The target is a bacterial DUF1353 domain-containing protein: MTPAGRTELPGIGVVVPLGRIKEICLAHGLSELWRKIEADPPPRPFKSDGCSLWFDAWEGTDLYPACFLHDLKYWAGRDDDDPAERLIADAELMIDVARAGEPRMAEIMFQGVRVGGHPVFRRSFSWGFGRR

The starting binder is a 121-residue nanobody (VHH): DVQLVESGGGLVQPGGSLRLSCAASGFISNIILMGWFRQAPGKEREFIGSIFLSSDSTFYAVSEKGRFTISRDNSKNTLYLQMNSLRPEDTAVYYCAAVSLKSDGSVKLYWGQGTLVTVSS

Predicted structure:
């Protein structure tokens, strides 16, 4: 059965158990991400901070699902990961935002997460935040 | 599949300039982003910068501080890295990378074989 879409995603700040993380990964085609998590689960529980307040919904478009999945990838990151893995995660954010209907915002958000200091994104969420 | 071939590496004196090229071939219509990485001996691979193919917008790792410029030639499917004011610590193998969006919605990363840049005093 195909999931009903984003309405099944946990809300901002909700601690998400590993069983639910598995369901979310598989429903969104993220089986490799799940394998990474399953093989070496981050010690800290996952919760998404979403996007910034002025980017969770932009011009009537809900951007939270894109930000949730991006947070999950960052949470699962490892210090010894190839730097290209973060580039891929950031490109996936851009794709998800563009598919939601905001292709210009997608590039802005991509640049923001690459820089890490843009006020739209929280500095405390760096690659691997589930393992620190 | 996508093939990437870097060229333009070589021996250069400190303070010199060098232009690297990365020719993309194969199934290139779905490339959305290209970029440059480098790896010095005994160090982890380091991101240099990237360019969006849709907008030609570029962005760079802060550590490069304006010495490096990324550009591309749309007609030849070629990515460039212009490196100025080269220093011995820029000695590394330089890799081209491309991010492709496949028809099933997945993302795939492609690497070139690398080109060696040696900056010797």
């Amino acid at each position: 059965m195909t999931p009903a879409g984003r309405t099944e995603l946990p809300g901002i700040g909700v601690v998400v158990p590993l069983g639910r993380i598995k369901e979310i990964c598989l429903a969104h085609g993220l089986s490799e991400l799940w394998r990474k998590i399953e093989a070496d689960p981050p010690p800290r529980p996952f919760k998404s901070d979403g996007c910034s307040l002025w980017f969770d919904a932009w011009e009537g478009t809900d951007l939270y699902p894109a930000c949730f999945l991006h947070d999950l990838k960052y949470w699962a990151g490892r210090d010894d990961d190839d730097p290209a893995e973060r580039l891929i995660a950031d490109a996936e954010l851009m794709i998800d935002v563009a598919r939601a209907g905001e292709p210009r915002m997608a590039e802005i958000m991509f640049q923001g997460v690459r820089v890490g200091g843009h006020p739209v994104f929280r500095r405390s969420f760096s690659w691997g935040f589930g393992r620190r | 599949d996508v093939q990437l071939v870097e060229s333009g590496g070589g021996l250069v004196q400190p303070g010199g300039s060098l232009r690297l090229s990365c020719a993309a071939s194969g199934f290139i219509s779905n490339i959305i982003l290209m970029g440059w990485f480098r790896q010095a001996p005994g160090k982890e691979r380091e991101f240099i910068g990237s360019i969006f193919l849709s907008s030609d917008s570029t962005f760079y790792a802060v550590s490069e501080k304006g010495r490096f410029t990324i550009s591309r030639d749309n007609s030849k499917n070629t990515l460039y890295l212009q490196m100025n004011s080269l220093r011995p610590e820029d000695t590394a193998v330089y890799y081209c990378a491309a991010v492709s969006l496949k028809s099933d919605g997945s993302v795939k990363l492609y690497w070139g074989q690398g080109t060696l840049v040696t900056v010797s005093s």

The site is mostly helical. It combines hydrophobic target residues (A84, L87, I88, M94, I95, F110) with polar and charged ones (E92, R99, E107, Q111, R114). The nanobody meets it with all three CDR loops and with framework residues F37, F47 and W111.

Numbering runs sequentially along each chain and follows no antibody scheme. Every replacement is in the binder and is made on the current lead, initially the starting sequence. All structures and binding outcomes here are computed, not measured.

## Design 1: S55F

With S55F, the binder is predicted to be on par with the current lead. S55, in CDR2, hydrogen-bonds to target E107, which a phenylalanine side chain cannot do. The variant has no reliable pose, so the contacts do not explain why this is tolerated. S55 stays.

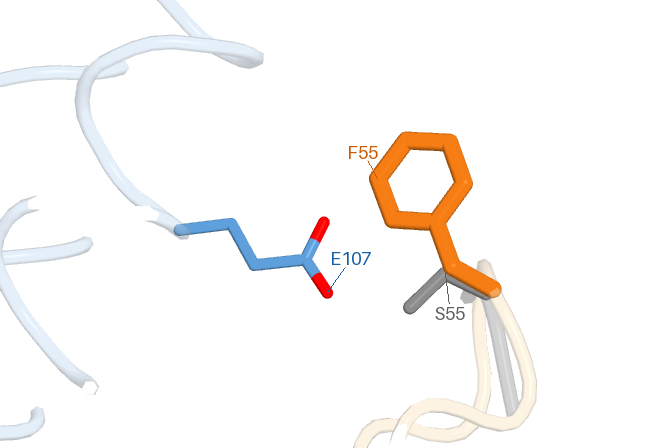
S55F beside target E107, with the old side chain in gray, the new one in orange and the target residue in blue. In every panel, a dashed line is a polar contact in that particular model; the description keeps to bonds found in a majority of the models.

## Design 2: I32L+S54N

The model estimates that I32L+S54N leaves binding about the same. In CDR1, I32 rests against target I95, whereas leucine meets target M94. CDR2 position 54 only grazes target E107 with either side chain. Binder F52 adds contact with target Q111, and the G105 backbone hydrogen-bonds to target R99, with no evident benefit. Neither replacement is kept.

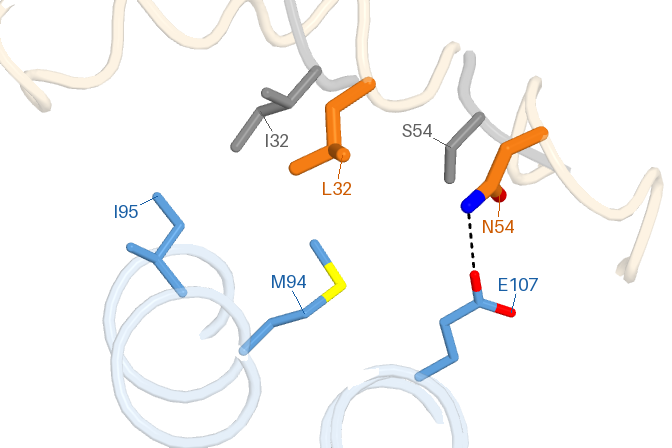
I32L+S54N with target M94, I95 and E107.

## Design 3: I32V+G105Q

For I32V+G105Q, predicted target binding is preserved. The shorter V32 gives up packing on target I95 and only brushes M94. In CDR3, G105 hardly reaches target R99, while Q105 lies against it and forms a backbone hydrogen bond. Binder F52 also picks up target Q111. These shifts may cancel, or each may matter little. The lead is unchanged.

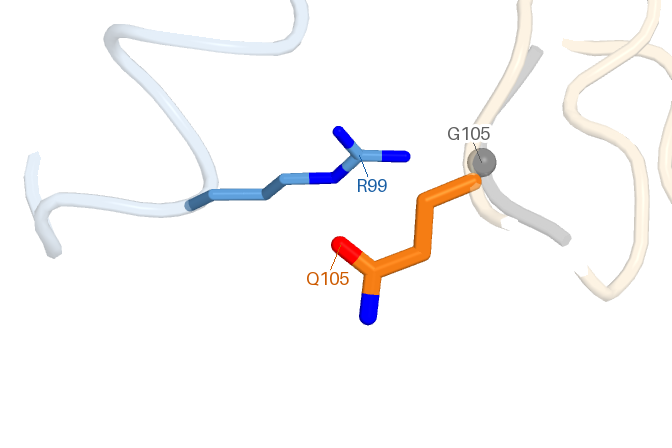
G105Q next to target R99.

## Design 4: L33T+F52Y

Next is L33T+F52Y, which is predicted to hurt binding. In the lead, CDR1 L33 and CDR2 F52 both contact target F110, and F52 also meets M94 and E107. The variant cannot be placed with confidence. Both replacements bring a hydroxyl toward a largely nonpolar patch, a plausible cost, but their effects cannot be separated. Both are dropped.

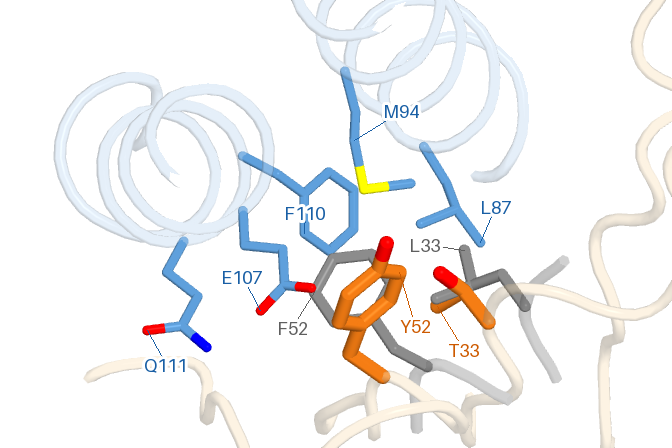
L33T+F52Y with target L87, M94, E107, F110 and Q111.

## Design 5: L109Q

Against the current lead, the computed outcome for L109Q is a loss. L109, in CDR3, sits against target A84 and I88, and the glutamine variant yields no dependable pose. Neither target side chain can hydrogen-bond to an amide, so the replacement probably trades useful hydrophobic contact for an unsatisfied polar group. L109 stays.

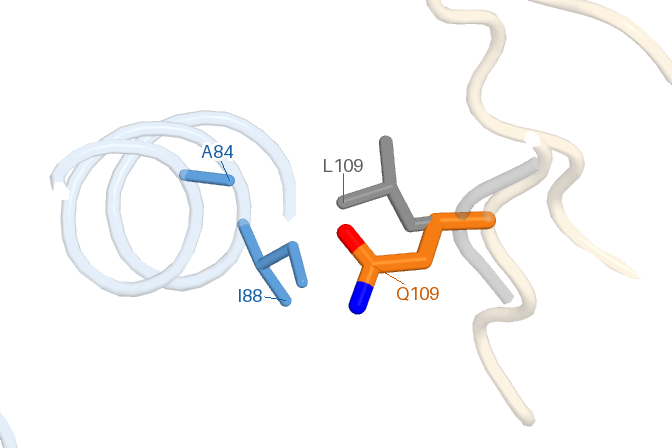
L109Q laid onto the earlier design's pose, with target A84 and I88.

## Design 6: I32V

For I32V alone, predicted affinity is flat. With one carbon fewer, the side chain draws back until it only skims target I95. Binder V107 now packs against that residue, and the G105 backbone hydrogen-bonds to target R99. Either these contacts compensate, or close packing at position 32 is dispensable. I32 is retained.

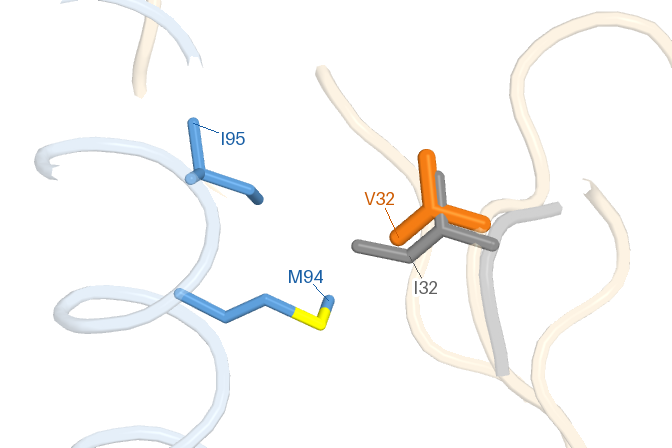
I32V with target M94 and I95.

## Design 7: V99I

V99I gives a binder predicted to be better than the current lead. In CDR3, V99 contacts target L87. Isoleucine holds that contact and extends to target A91, one helical turn along. The small alanine likely leaves room that the extra carbon fills, while the side chain stays branched and nonpolar. V99I is carried forward as the new lead.

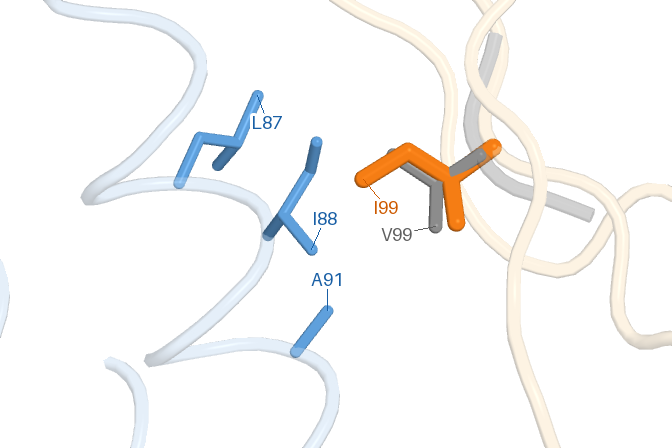
V99I with target L87, I88 and A91.

## Design 8: S103P

By the model's estimate, S103P does not appreciably change binding. This CDR3 position makes no consistent contact with the target as either serine or proline. The loop seems to accept proline's restricted backbone without profiting from it, and S103 stays.

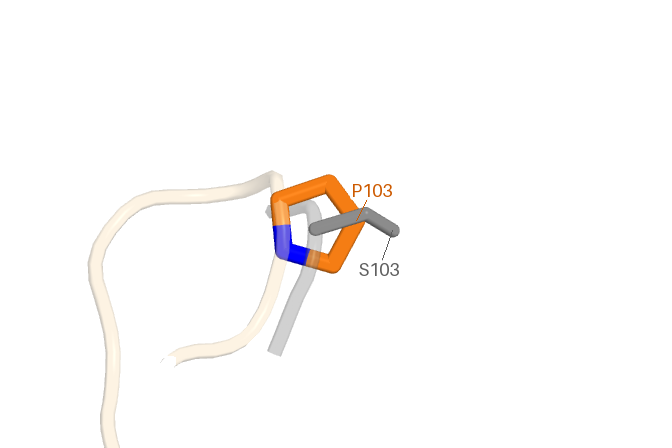
S103P, with no target residue near enough to draw.

## Design 9: I99R+L101Y

With I99R+L101Y, predicted binding is greatly diminished. In the lead's CDR3, I99 covers target L87 and A91, while L101 lightly touches target I95 and R99. No trustworthy pose emerges for the variant. Forcing a long, charged arginine into a hydrophobic contact is a likely cause, although the bulkier tyrosine may contribute. The pair is discarded.

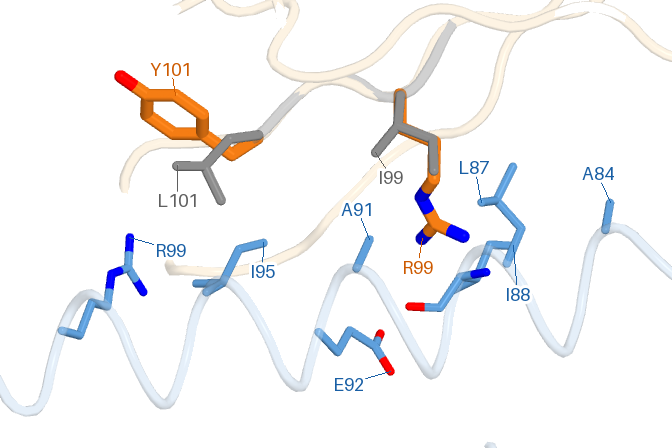
I99R+L101Y laid onto the earlier design's pose, with target residues including L87, A91, I95 and R99.

## Design 10: T58V+K102E

Consider T58V+K102E, which makes little difference to modelled binding. CDR2 T58 has a marginal contact with target Q111 that valine loses. CDR3 position 102 has no steady partner before or after, which may be why reversing its charge is tolerated. Binder I32 gains contact with target M94, but neither replacement is adopted.

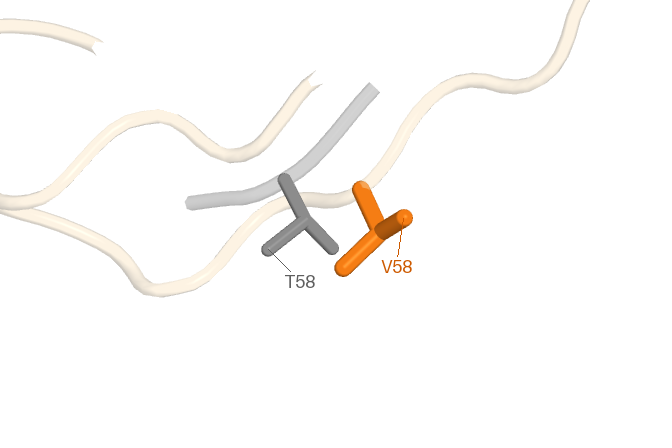
T58V, with no target residue close enough to be shown.

## Design 11: F52K

Relative to the current lead, F52K comes out as a predicted loss. The F52 ring lies against target M94, E107 and F110, and the lysine variant has no well-defined pose. Lysine could in principle pair with E107, but the result suggests that nonpolar contact with M94 and F110 is worth more than a complementary charge. The lead stands.

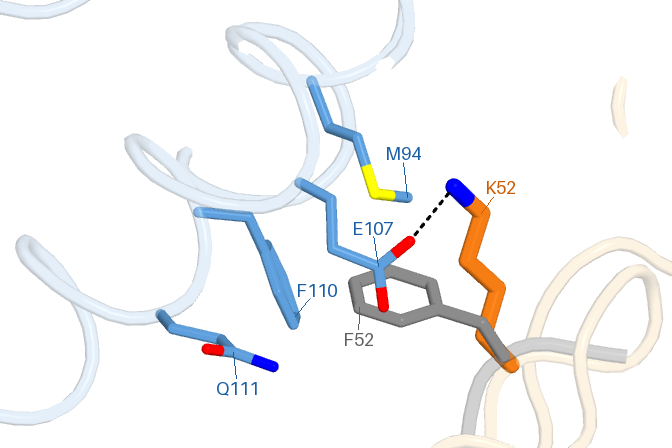
F52K with target M94, E107, F110 and Q111.

## Design 12: F52Y+G105Q

For F52Y+G105Q, predicted affinity is sharply down. The lead's F52 engages target M94, E107 and F110, and G105 just reaches target R99. The variant's contacts are too uncertain to read. G105Q is tolerated in design 3, whereas F52Y also appears in the loss in design 4. Suspicion therefore falls on the tyrosine hydroxyl, though no design isolates it. Neither replacement is kept.

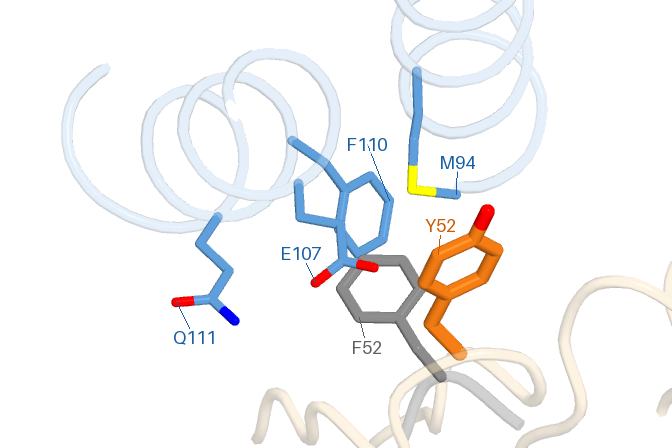
F52Y with target M94, E107, F110 and Q111.

## Design 13: S55H+F59H

S55H+F59H makes a binder expected to be poorer than the current lead. In CDR2, S55 hydrogen-bonds to target E107, and F59 lies across target Q111, R114 and V115. The model does not settle on a pose for the variant. Histidine may be too polar to replace that phenyl ring, or poorly shaped to reproduce the serine's bond. Both replacements are dropped.

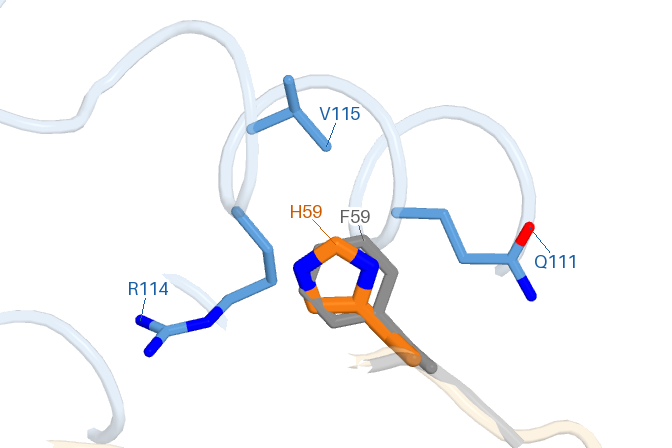
F59H with target Q111, R114 and V115.

## Design 14: I32R+L33F

The model estimates that I32R+L33F weakens binding severely. In the lead, I32 contacts target I95, and L33 fits against target L87 and F110. The variant has no credible placement. Position 32 accepts leucine and valine, but a charge may be unwelcome there, and a rigid ring at 33 may crowd the interface. Either could account for the result, and the lead is unchanged.

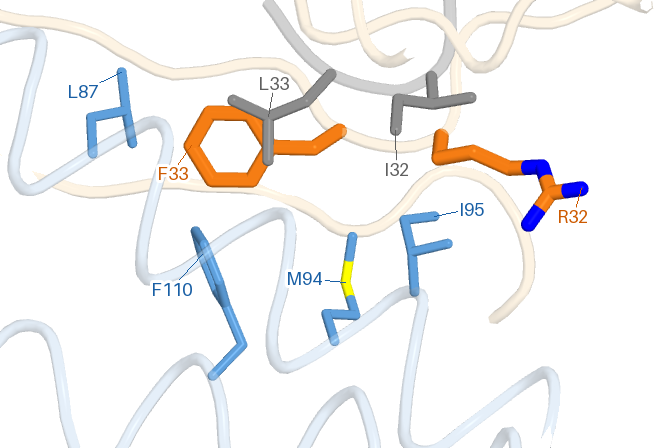
I32R+L33F with target L87, M94, I95 and F110.

## Design 15: S55Y+G105E

For S55Y+G105E, computed target binding is diminished. The pair removes the serine that bonds to target E107 and puts an acid near target R99, but no reliable pose shows whether a salt bridge forms. S55F is neutral in design 1, as is the pair containing G105Q in design 3, so added bulk alone is an unconvincing explanation. The cause remains open, and the pair is set aside.

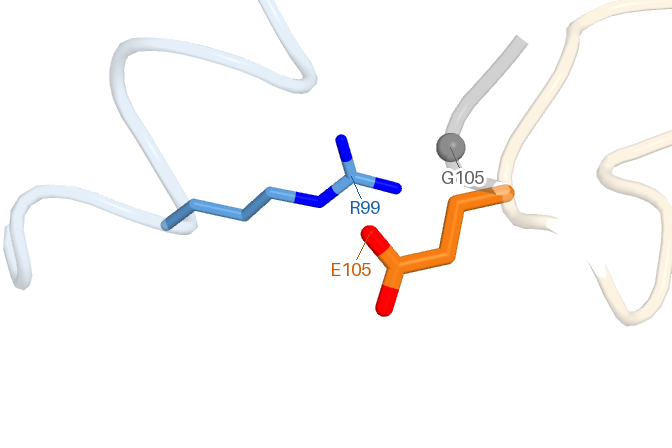
G105E next to target R99.

## Design 16: F52L+S100A

Next is F52L+S100A, which is predicted to help binding greatly. L52 meets the same target residues as F52: M94, E107 and F110. CDR3 position 100 has no stable target contact as serine or alanine. Elsewhere, framework R45 gains packing with target P83, and binder I99 with target I88. Leucine may fit the patch more comfortably than a flat ring, or alanine may adjust CDR3 from within, so neither takes sole credit. Both are carried forward.

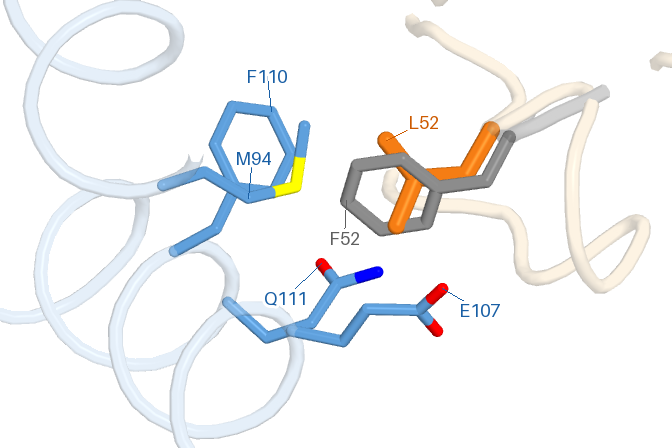
F52L with target M94, E107, F110 and Q111.

## The resulting design

The best design overall is F52L+V99I+S100A, which has a confidently modelled interface and is predicted to bind far better than the start.

Its sequence is: DVQLVESGGGLVQPGGSLRLSCAASGFISNIILMGWFRQAPGKEREFIGSILLSSDSTFYAVSEKGRFTISRDNSKNTLYLQMNSLRPEDTAVYYCAAIALKSDGSVKLYWGQGTLVTVSS

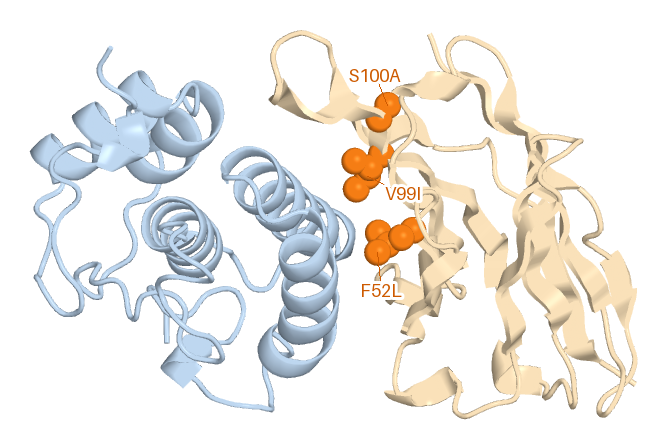
The whole final complex, with the target in pale blue, the binder in pale orange and the side chains that differ from the start as orange spheres.

## What this target wants

The predictions favor medium-sized aliphatic side chains against the target's hydrophobic helical surface. Binder I99 spans target L87, I88 and A91, and is the only replacement shown to help on its own. Binder L109 covers target I88, and L33 meets target L87 and F110. Position 52, facing target M94, E107 and F110, fares best as leucine, tested only together with A100. Position 32, near target I95, accepts isoleucine, leucine or valine.

Aromatic and polar contacts surround this core in the final model. Binder F37, F47 and W111 collectively cover target P83, A84, L87 and R114, while F59 rests on target R114 and V115. Binder R45 forms a salt bridge with target D82, S54 and S55 hydrogen-bond to target E107, and S57 to target Q111. Most of these are not tested individually.

The predictions disfavor lysine at 52 and glutamine at 109. With less certainty, because they come in pairs, they also disfavor tyrosine at 52, arginine at 32 or 99, threonine or phenylalanine at 33, and histidine at 59. Designs that alter the peripheral positions 54, 58, 102, 103 and 105 bring no computed gain. The favored approach is to keep charges and polar groups out of the core and refine the shape of its nonpolar side chains.